Reading the interface of a minibinder against a MarR family regulator

The target is a MarR family transcriptional regulator from Actinomycetes, possibly one domain of the full protein.

Target sequence: MIRMTTTTSTATATPQHSADPRAADADLASQPVAYWTGVASNAVKNLLRDSMARYDVTQPQWWVLNRVAGAPATRDEVVAGLAEVADNPYDISRVVDQLLHRGWLVASDAGHLSLTEAGHAGRAEIKTLVTSLRAQVHEGVTDEEYVAALKVLRRMTANARQTSQPWH

Starting design: SDDDEDDAVLAILLALRGAIMYGRETGQFSPEALEELMDRFMRAVRKHGLEDEFAGDDFDPSDFAEFFADYDLEDVKAILDKLES

In silico complex, binder last:
């Protein structure tokens, strides 16, 4: 159990109202949604990245493995397809080289990439890890709570797109 | 009664849409697979009466790509099989 309250003990000098559900809800309601969506997104991304690192796999390596496993691809096709998902320009071509060197990918004479037996096994282990991390992130969150949060975020997104102008 | 089942189905369909669109954008799913997946996805949406939740084209999978990369073709098909049964 994660302790949610301050002890204390010493608490007579500070307001006890931080534990009051109504005061906590009111304080939360005054905070910007953009902050909390960013915090949640980063927390989940960091969990995924740090967990994959235990298998010596980076996120762009994971993306390349999945892309190649899904359909035959040349290096150029992998680079082009993954260009849309990178926040910073990863050198996807270098990531392909890393996986070739590691022995998880192999290239045919025609330049088509495929996973080796080791690549399939490594990908399967990472897949199992990622599935378990998704369950960890959802721990203690009912399906009803999760969908309610998504509906709120979808509505806020629609409102922002309907009324916003590009920054300029 | 409670709408817990509809809420759970909606959550699954949202993730499924993300996974399908991710596979399209990256090239992970072939054009033939995409045609089948999109047809089956829309049939599942209609089966559960959720068309309004998926109206429009405003979803951009690149915003959440690393979350949808976890669903490969086999996963998407298995989820669709469950929703169709």
């Amino acid at each position: 159990m994660i302790r949610m309250t301050t002890t204390t003990s010493t608490a007579t000098a500070t307001p006890q109202h931080s534990a009051d559900p109504r005061a906590a809800d009111a304080d939360l309601a005054s905070q910007p949604v953009a902050y909390w969506t960013g915090v949640a997104s980063n927390a989940v991304k960091n969990l995924l990245r740090d967990s994959m690192a235990r298998y010596d796999v980076t996120q762009p390596q994971w993306w390349v493995l999945n892309r190649v496993a899904g359909a035959p691809a040349t290096r150029d096709e992998v680079v082009a397809g993954l260009a849309e998902v990178a926040d910073n320009p990863y050198d996807i071509s270098r990531v392909v080289d890393q996986l070739l060197h590691r022995g998880w990918l192999v290239a045919s004479d025609a330049g088509h990439l495929s996973l080796t037996e080791a690549g399939h096994a490594g990908r399967a282990e990472i897949k199992t890890l990622v599935t378990s991390l998704r369950a960890q992130v959802h721990e203690g969150v009912t399906d009803e709570e999760y969908v309610a949060a998504l509906k709120v975020l979808r509505r806020m997104t629609a409102n922002a797109r309907q009324t916003s102008q590009p920054w300029h | 009664s409670d709408d817990d089942e509809d809420d759970a189905v909606l959550a699954i369909l949202l993730a499924l849409r993300g996974a399908i669109m991710y596979g399209r954008e990256t090239g992970q799913f072939s054009p033939e697979a995409l045609e089948e997946l999109m047809d089956r996805f829309m049939r599942a949406v209609r089966k559960h009466g959720l068309e309004d939740e998926f109206a429009g084209d405003d979803f951009d999978p690149s915003d959440f790509a690393e979350f949808f990369a976890d669903y490969d073709l086999e996963d998407v098909k298995a989820i669709l099989d469950k929703l169709e049964s």

All structures and effects on binding described here come from computation, not experiment.

The starting minibinder has 85 residues. Its first helix places L14 against target R154 and Y22 against target V85, while binder T26 and Q28 meet target R67. A long binder loop runs past target K45, W63, V130 and R134. Binder E53, D72 and D75 form salt bridges with target R154, R123 and K127. Each mutant is made from the best design so far, the incumbent, and compared with it.

1. A8G+D75W is predicted to render the binder far less sticky, and yields no reliable pose. Binder A8 has no steady contact, whereas D75, in helix 4, pairs with target K127. Tryptophan cannot replace that charge, though glycine may also loosen helix 1.

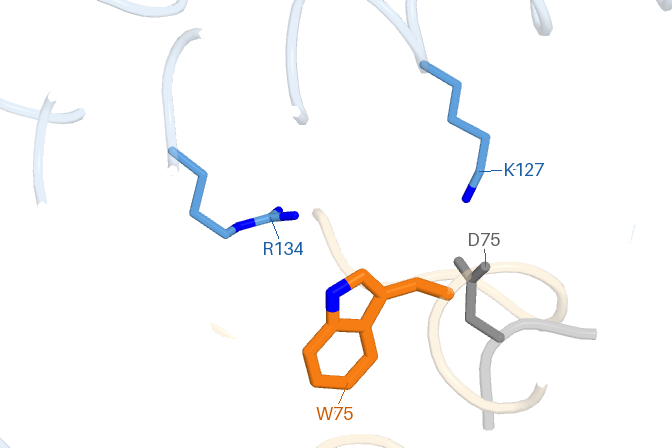
D75W near target K127 and R134, with the old side chain gray, the new one orange and target residues blue. Here and below, any dashes link polar atoms that lie close in one sampled model; the text goes by what most predictions agree on, which may be fewer bonds.

2. A8G+F54I leaves an about equally good binder in the prediction, so the incumbent stays. Binder G8 grazes target K151, and position 54 in helix 3 has no steady contact before or after. This tolerance of A8G points toward D75W as the earlier problem.

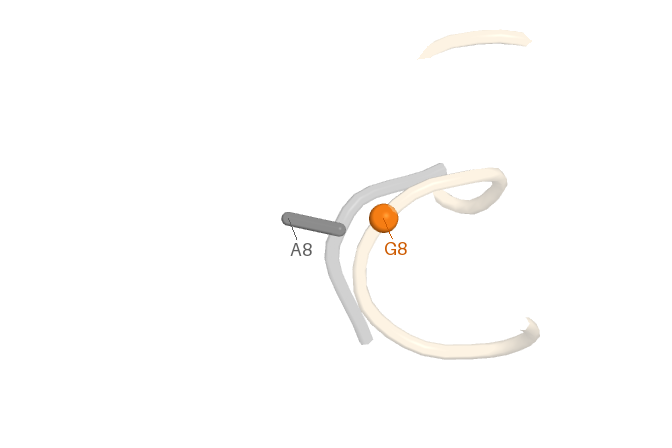
A8G, with the old binder laid onto the new pose and no target residue close enough to draw.

3. E53R+E66P roughly keeps the incumbent's computed strength and is not adopted. Binder position 53 trades its salt bridge with target R154 for a like charge nearby. Loop residue P66 only brushes target K45, where glutamate made a salt bridge. Binder A65 gains contact with target A86, but the contacts do not really explain the unchanged result.

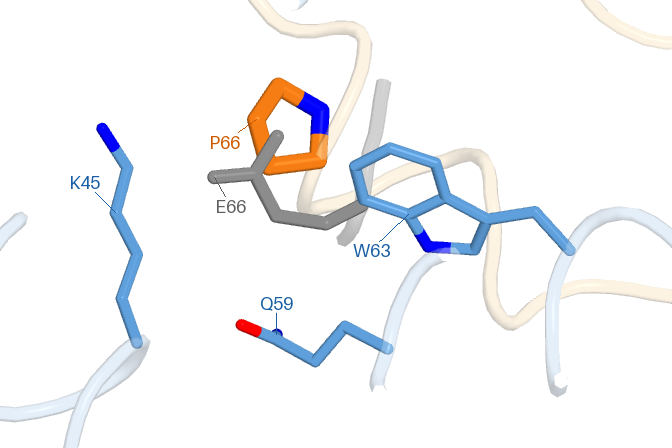
E66P beside target K45, Q59 and W63.

4. D7A+Q28M makes the binder stickier in the model and becomes the incumbent. Binder position 7, in helix 1, exchanges light contacts with target V147 and K151 for one with R154. In the loop, M28 still lies against target R67 but leaves N66. Methionine may suit the hydrocarbon stem of that arginine, although neither substitution is tested alone here.

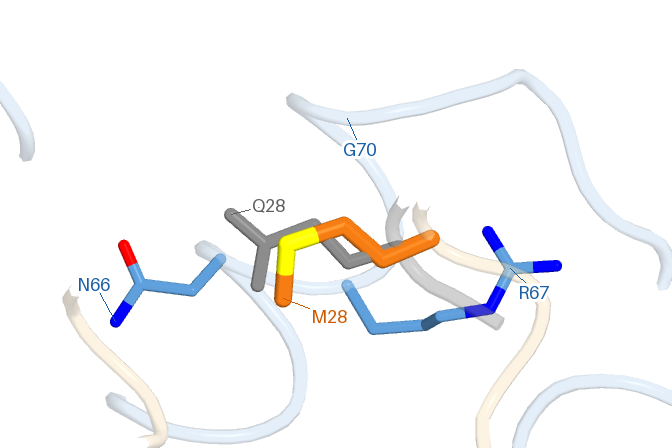
Q28M with target N66, R67 and G70.

5. A7L+P61L gives a weaker predicted binder and is dropped. Both leucines add contact, L7 with target E144 and V147, and L61 with target V85. However, binder F64 loses its backbone hydrogen bond to V85, and binder A65 leaves target W63. Removing proline may unsettle the loop, costing more than the leucines bring.

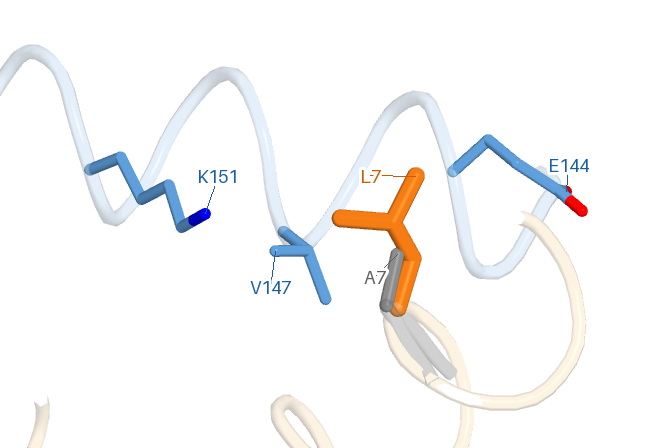
A7L near target E144, V147 and K151, with the old binder laid onto the new pose.

6. A65R+D75S loses much computed strength against the incumbent, with no dependable pose. Binder A65 nestles among target W63, V85 and A86, where arginine is probably too bulky. Serine at 75 also gives up the charge that pairs with target K127. Either could be responsible.

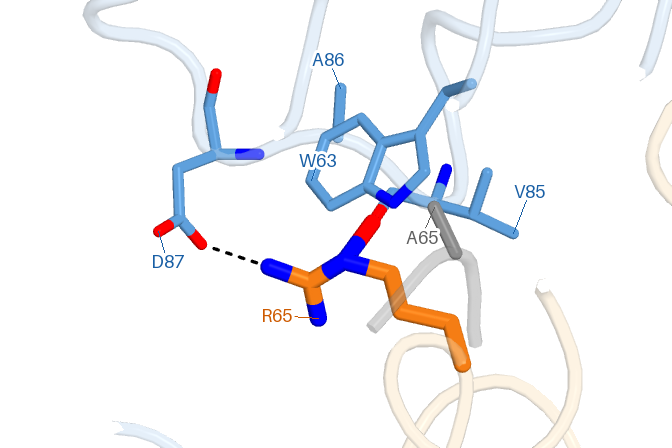
A65R among target W63, V85, A86 and D87.

7. L10E+F64V renders the modelled binder far less sticky, and it cannot be placed with confidence. Binder L10 rests against target R154, while F64 meets target V85 through both close contact and a backbone hydrogen bond. Both substitutions remove hydrophobic bulk, and a possible glutamate–arginine pairing apparently does not compensate.

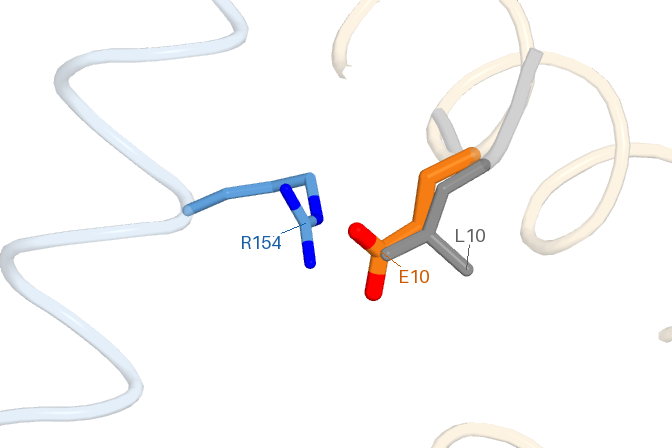
L10E near target R154, with the variant laid onto the earlier design's pose.

8. D70N+D72E leaves a much weaker predicted binder, without a trustworthy pose. In the binder loop, D70 forms a salt bridge with target R134, and D72 with target R123 and K127. The substitutions look mild, but one removes a charge and the other lengthens its reach. This basic patch may demand precisely placed acids.

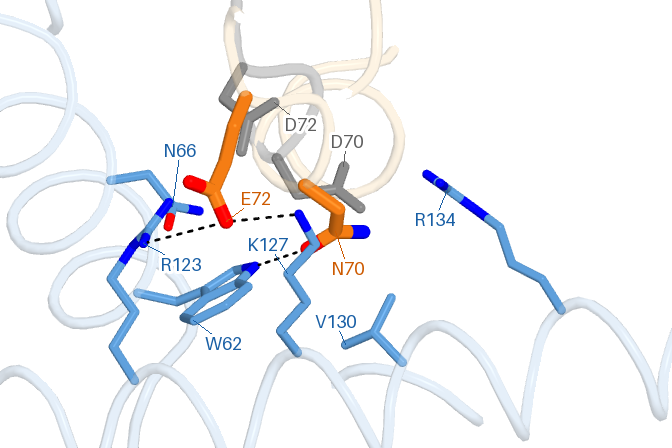
D70N and D72E with target W62, R123, K127 and R134.

9. A7D+A69L loses predicted strength against the incumbent and is set aside. Binder D7 gains a salt bridge with target K151, and loop residue L69 reaches beyond target W63 to L82 and V85. Yet binder F64 and A65 again let go of target V85 and W63, which may outweigh those gains.

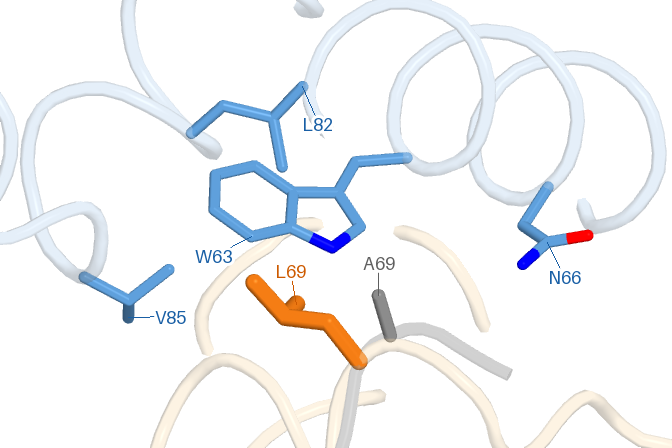
A69L beside target W63, N66, L82 and V85.

10. T26L+F67Q is expected to make the binder far less sticky, and no convincing pose emerges. Binder T26, at the end of helix 1, makes a backbone hydrogen bond to target R67 and sits against G81 and V85. Binder F67 lies along target K45. Leucine may crowd the first site, while glutamine removes an aromatic surface from the second.

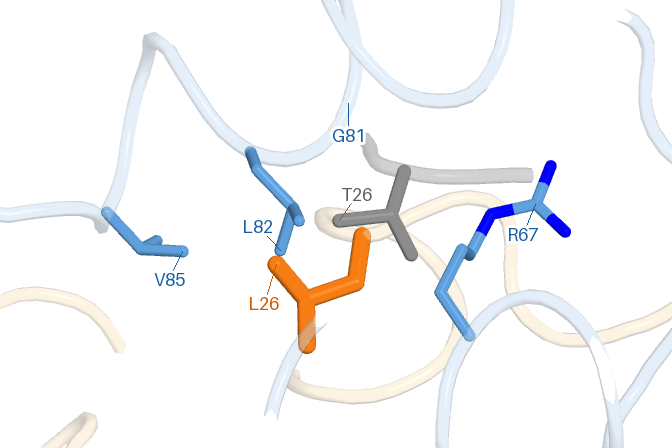
T26L with target R67, G81, L82 and V85.

11. M28Q+E53R leaves a far weaker binder in the model. Binder Q28 regains target N66, but R53 loses the salt bridge to target R154, and the F64 and A65 loop contacts disappear. Since E53R was tolerated alongside E66P, undoing the methionine is a suspect, though the different background prevents a firm assignment.

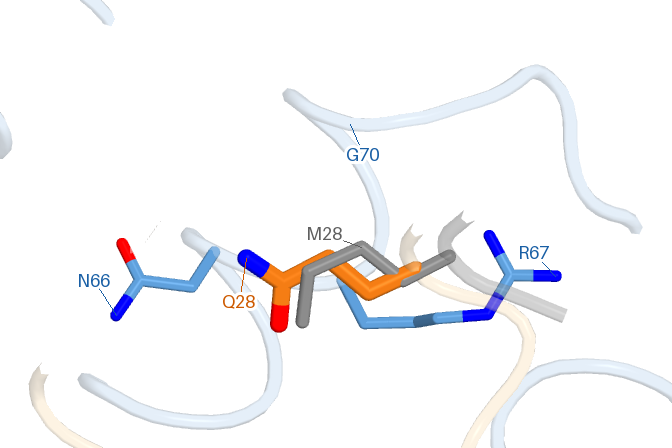
M28Q near target N66, R67 and G70.

12. L14I+M28F falls far below the incumbent in predicted strength and has no credible pose. Binder L14 only skims target R154, while M28 lies against target R67. A rigid ring may fit there less well than flexible methionine, or branched isoleucine may disturb helix 1.

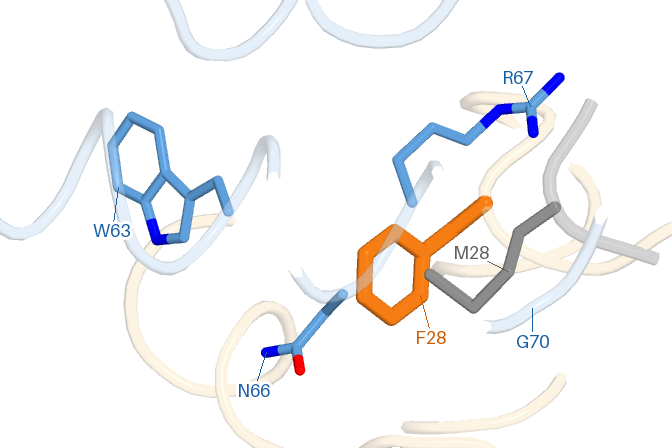
M28F among target W63, N66, R67 and G70.

13. L14F+D63E renders the binder stickier in the prediction and becomes the incumbent. Binder F14 settles against target L150 and R154, where leucine hardly reached. In the loop, the longer E63 forms a salt bridge with target K45, despite lying near the acidic D87. Binder Y71 also regains target R134. Added reach plausibly helps at both substituted sites.

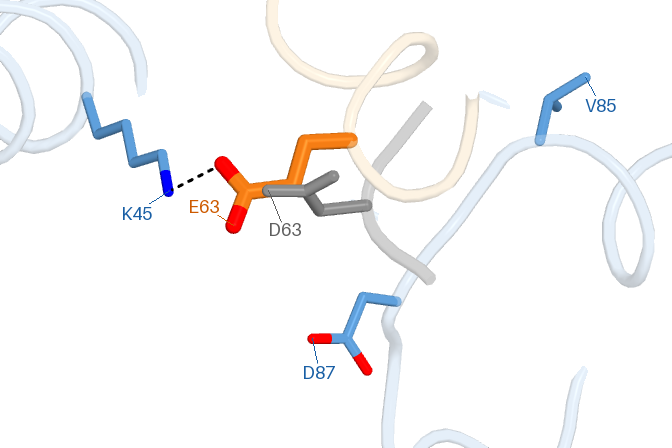
D63E with target K45, V85 and D87.

14. A11K+A69L produces a stronger predicted binder and is carried forward. Binder A11 contacted target Y146; lysine keeps that contact, hydrogen-bonds to target H138 and forms a salt bridge with D143. L69 only lightly meets target W62, W63 and N66. Because A69L also appeared in a weaker mutant, lysine's fit to this acidic spot is the likelier explanation.

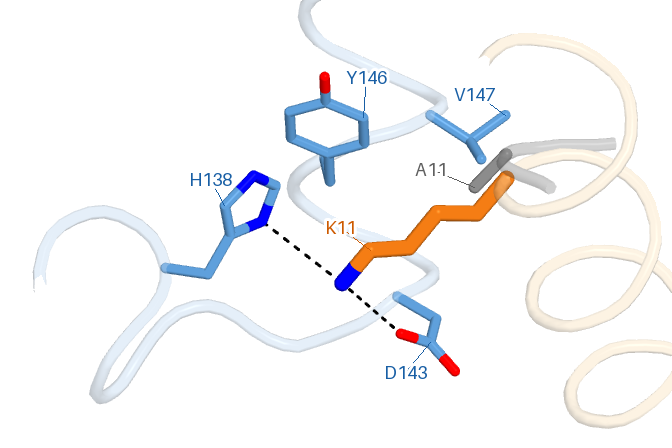
A11K with target H138, D143, Y146 and V147.

15. D2S+E66P loses computed strength, so the incumbent stands. Neither binder D2 nor E66 now has a steady contact, and P66 merely grazes target V85. Elsewhere, binder E53 loses its salt bridge to target R154, and F68 its backbone hydrogen bond to target W62. The effect seems indirect, and may depend on background, since E66P was tolerated earlier.

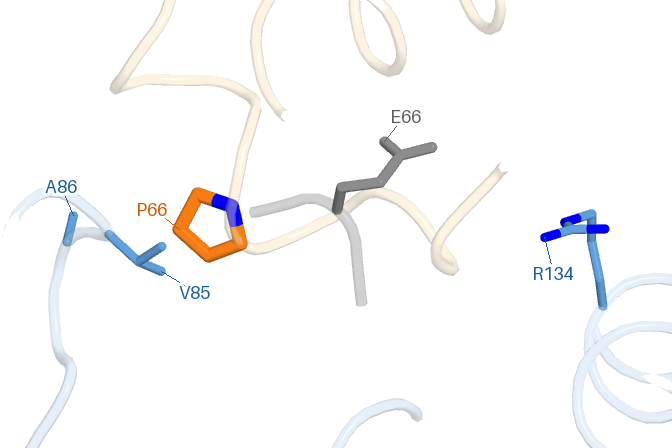
E66P near target V85, A86 and R134.

16. G27I+F67L makes the modelled binder much less sticky and is discarded. Binder I27 keeps the backbone hydrogen bond to target R67 and adds contact with G81 and L82. L67 leaves target K45 for L48, L133 and R134. The pose shifts, and binder T26 and M28 both lose R67, suggesting that the new contacts displace a better arrangement.

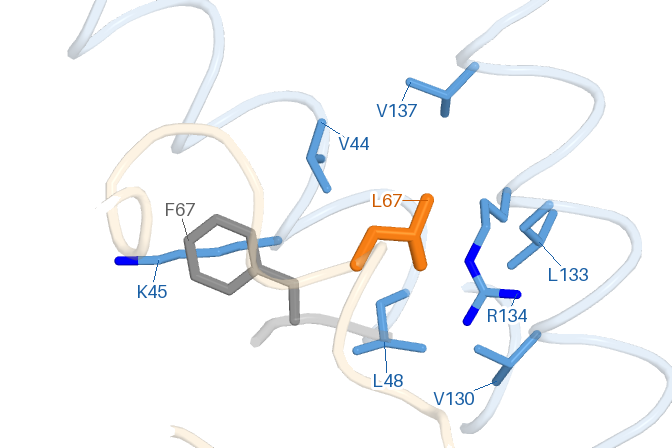
F67L with target V44, K45, L48, L133 and R134.

The best design overall is mutant 14, carrying D7A+A11K+L14F+Q28M+D63E+A69L. It is predicted to bind far better than the start, with a confidently modelled interface.

Final design: SDDDEDAAVLKILFALRGAIMYGRETGMFSPEALEELMDRFMRAVRKHGLEDEFAGDDFDPSEFAEFFLDYDLEDVKAILDKLES

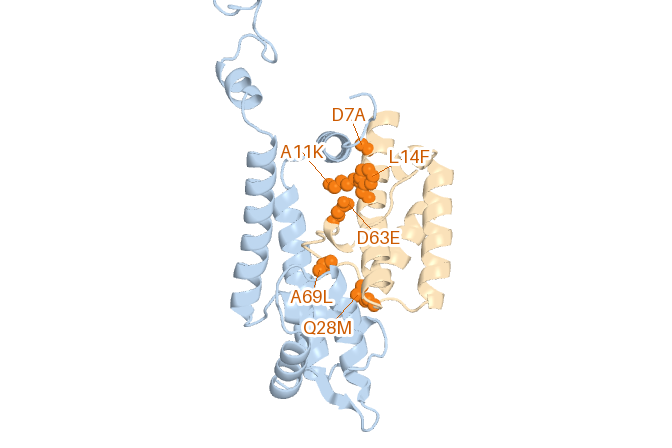
The final complex, with the target pale blue, the binder pale orange and side chains that differ from the start as orange spheres.

What does this target want? Substitutions came in pairs, so individual preferences remain inferences. Along binder helix 1, the predictions favor a small residue at 7, hydrophobic L10 against target V147, a lysine at 11 for target H138 and D143, and an aromatic ring at 14 against target L150. Around target R67, they favor keeping binder T26 and G27 for their backbone hydrogen bonds, with flexible methionine at 28.

In the long loop, they favor keeping the binder's aromatics: F67 against target V44 and K45, and F68 in the largely hydrophobic pocket of target V44, L48, V130, L133 and V137. The target's basic residues call for acids, with binder D70, D72 and D75 facing R134, R123 and K127, and binder E53 and D57 facing R154.

The predictions argue against stripping the charge from binder 70 or 75, adding bulk at 26, 27 or 65, and disturbing the loop around P61 and F64. Several mutants gain local contacts yet are predicted to bind more weakly, so weigh each new contact against what the rest of the interface gives up.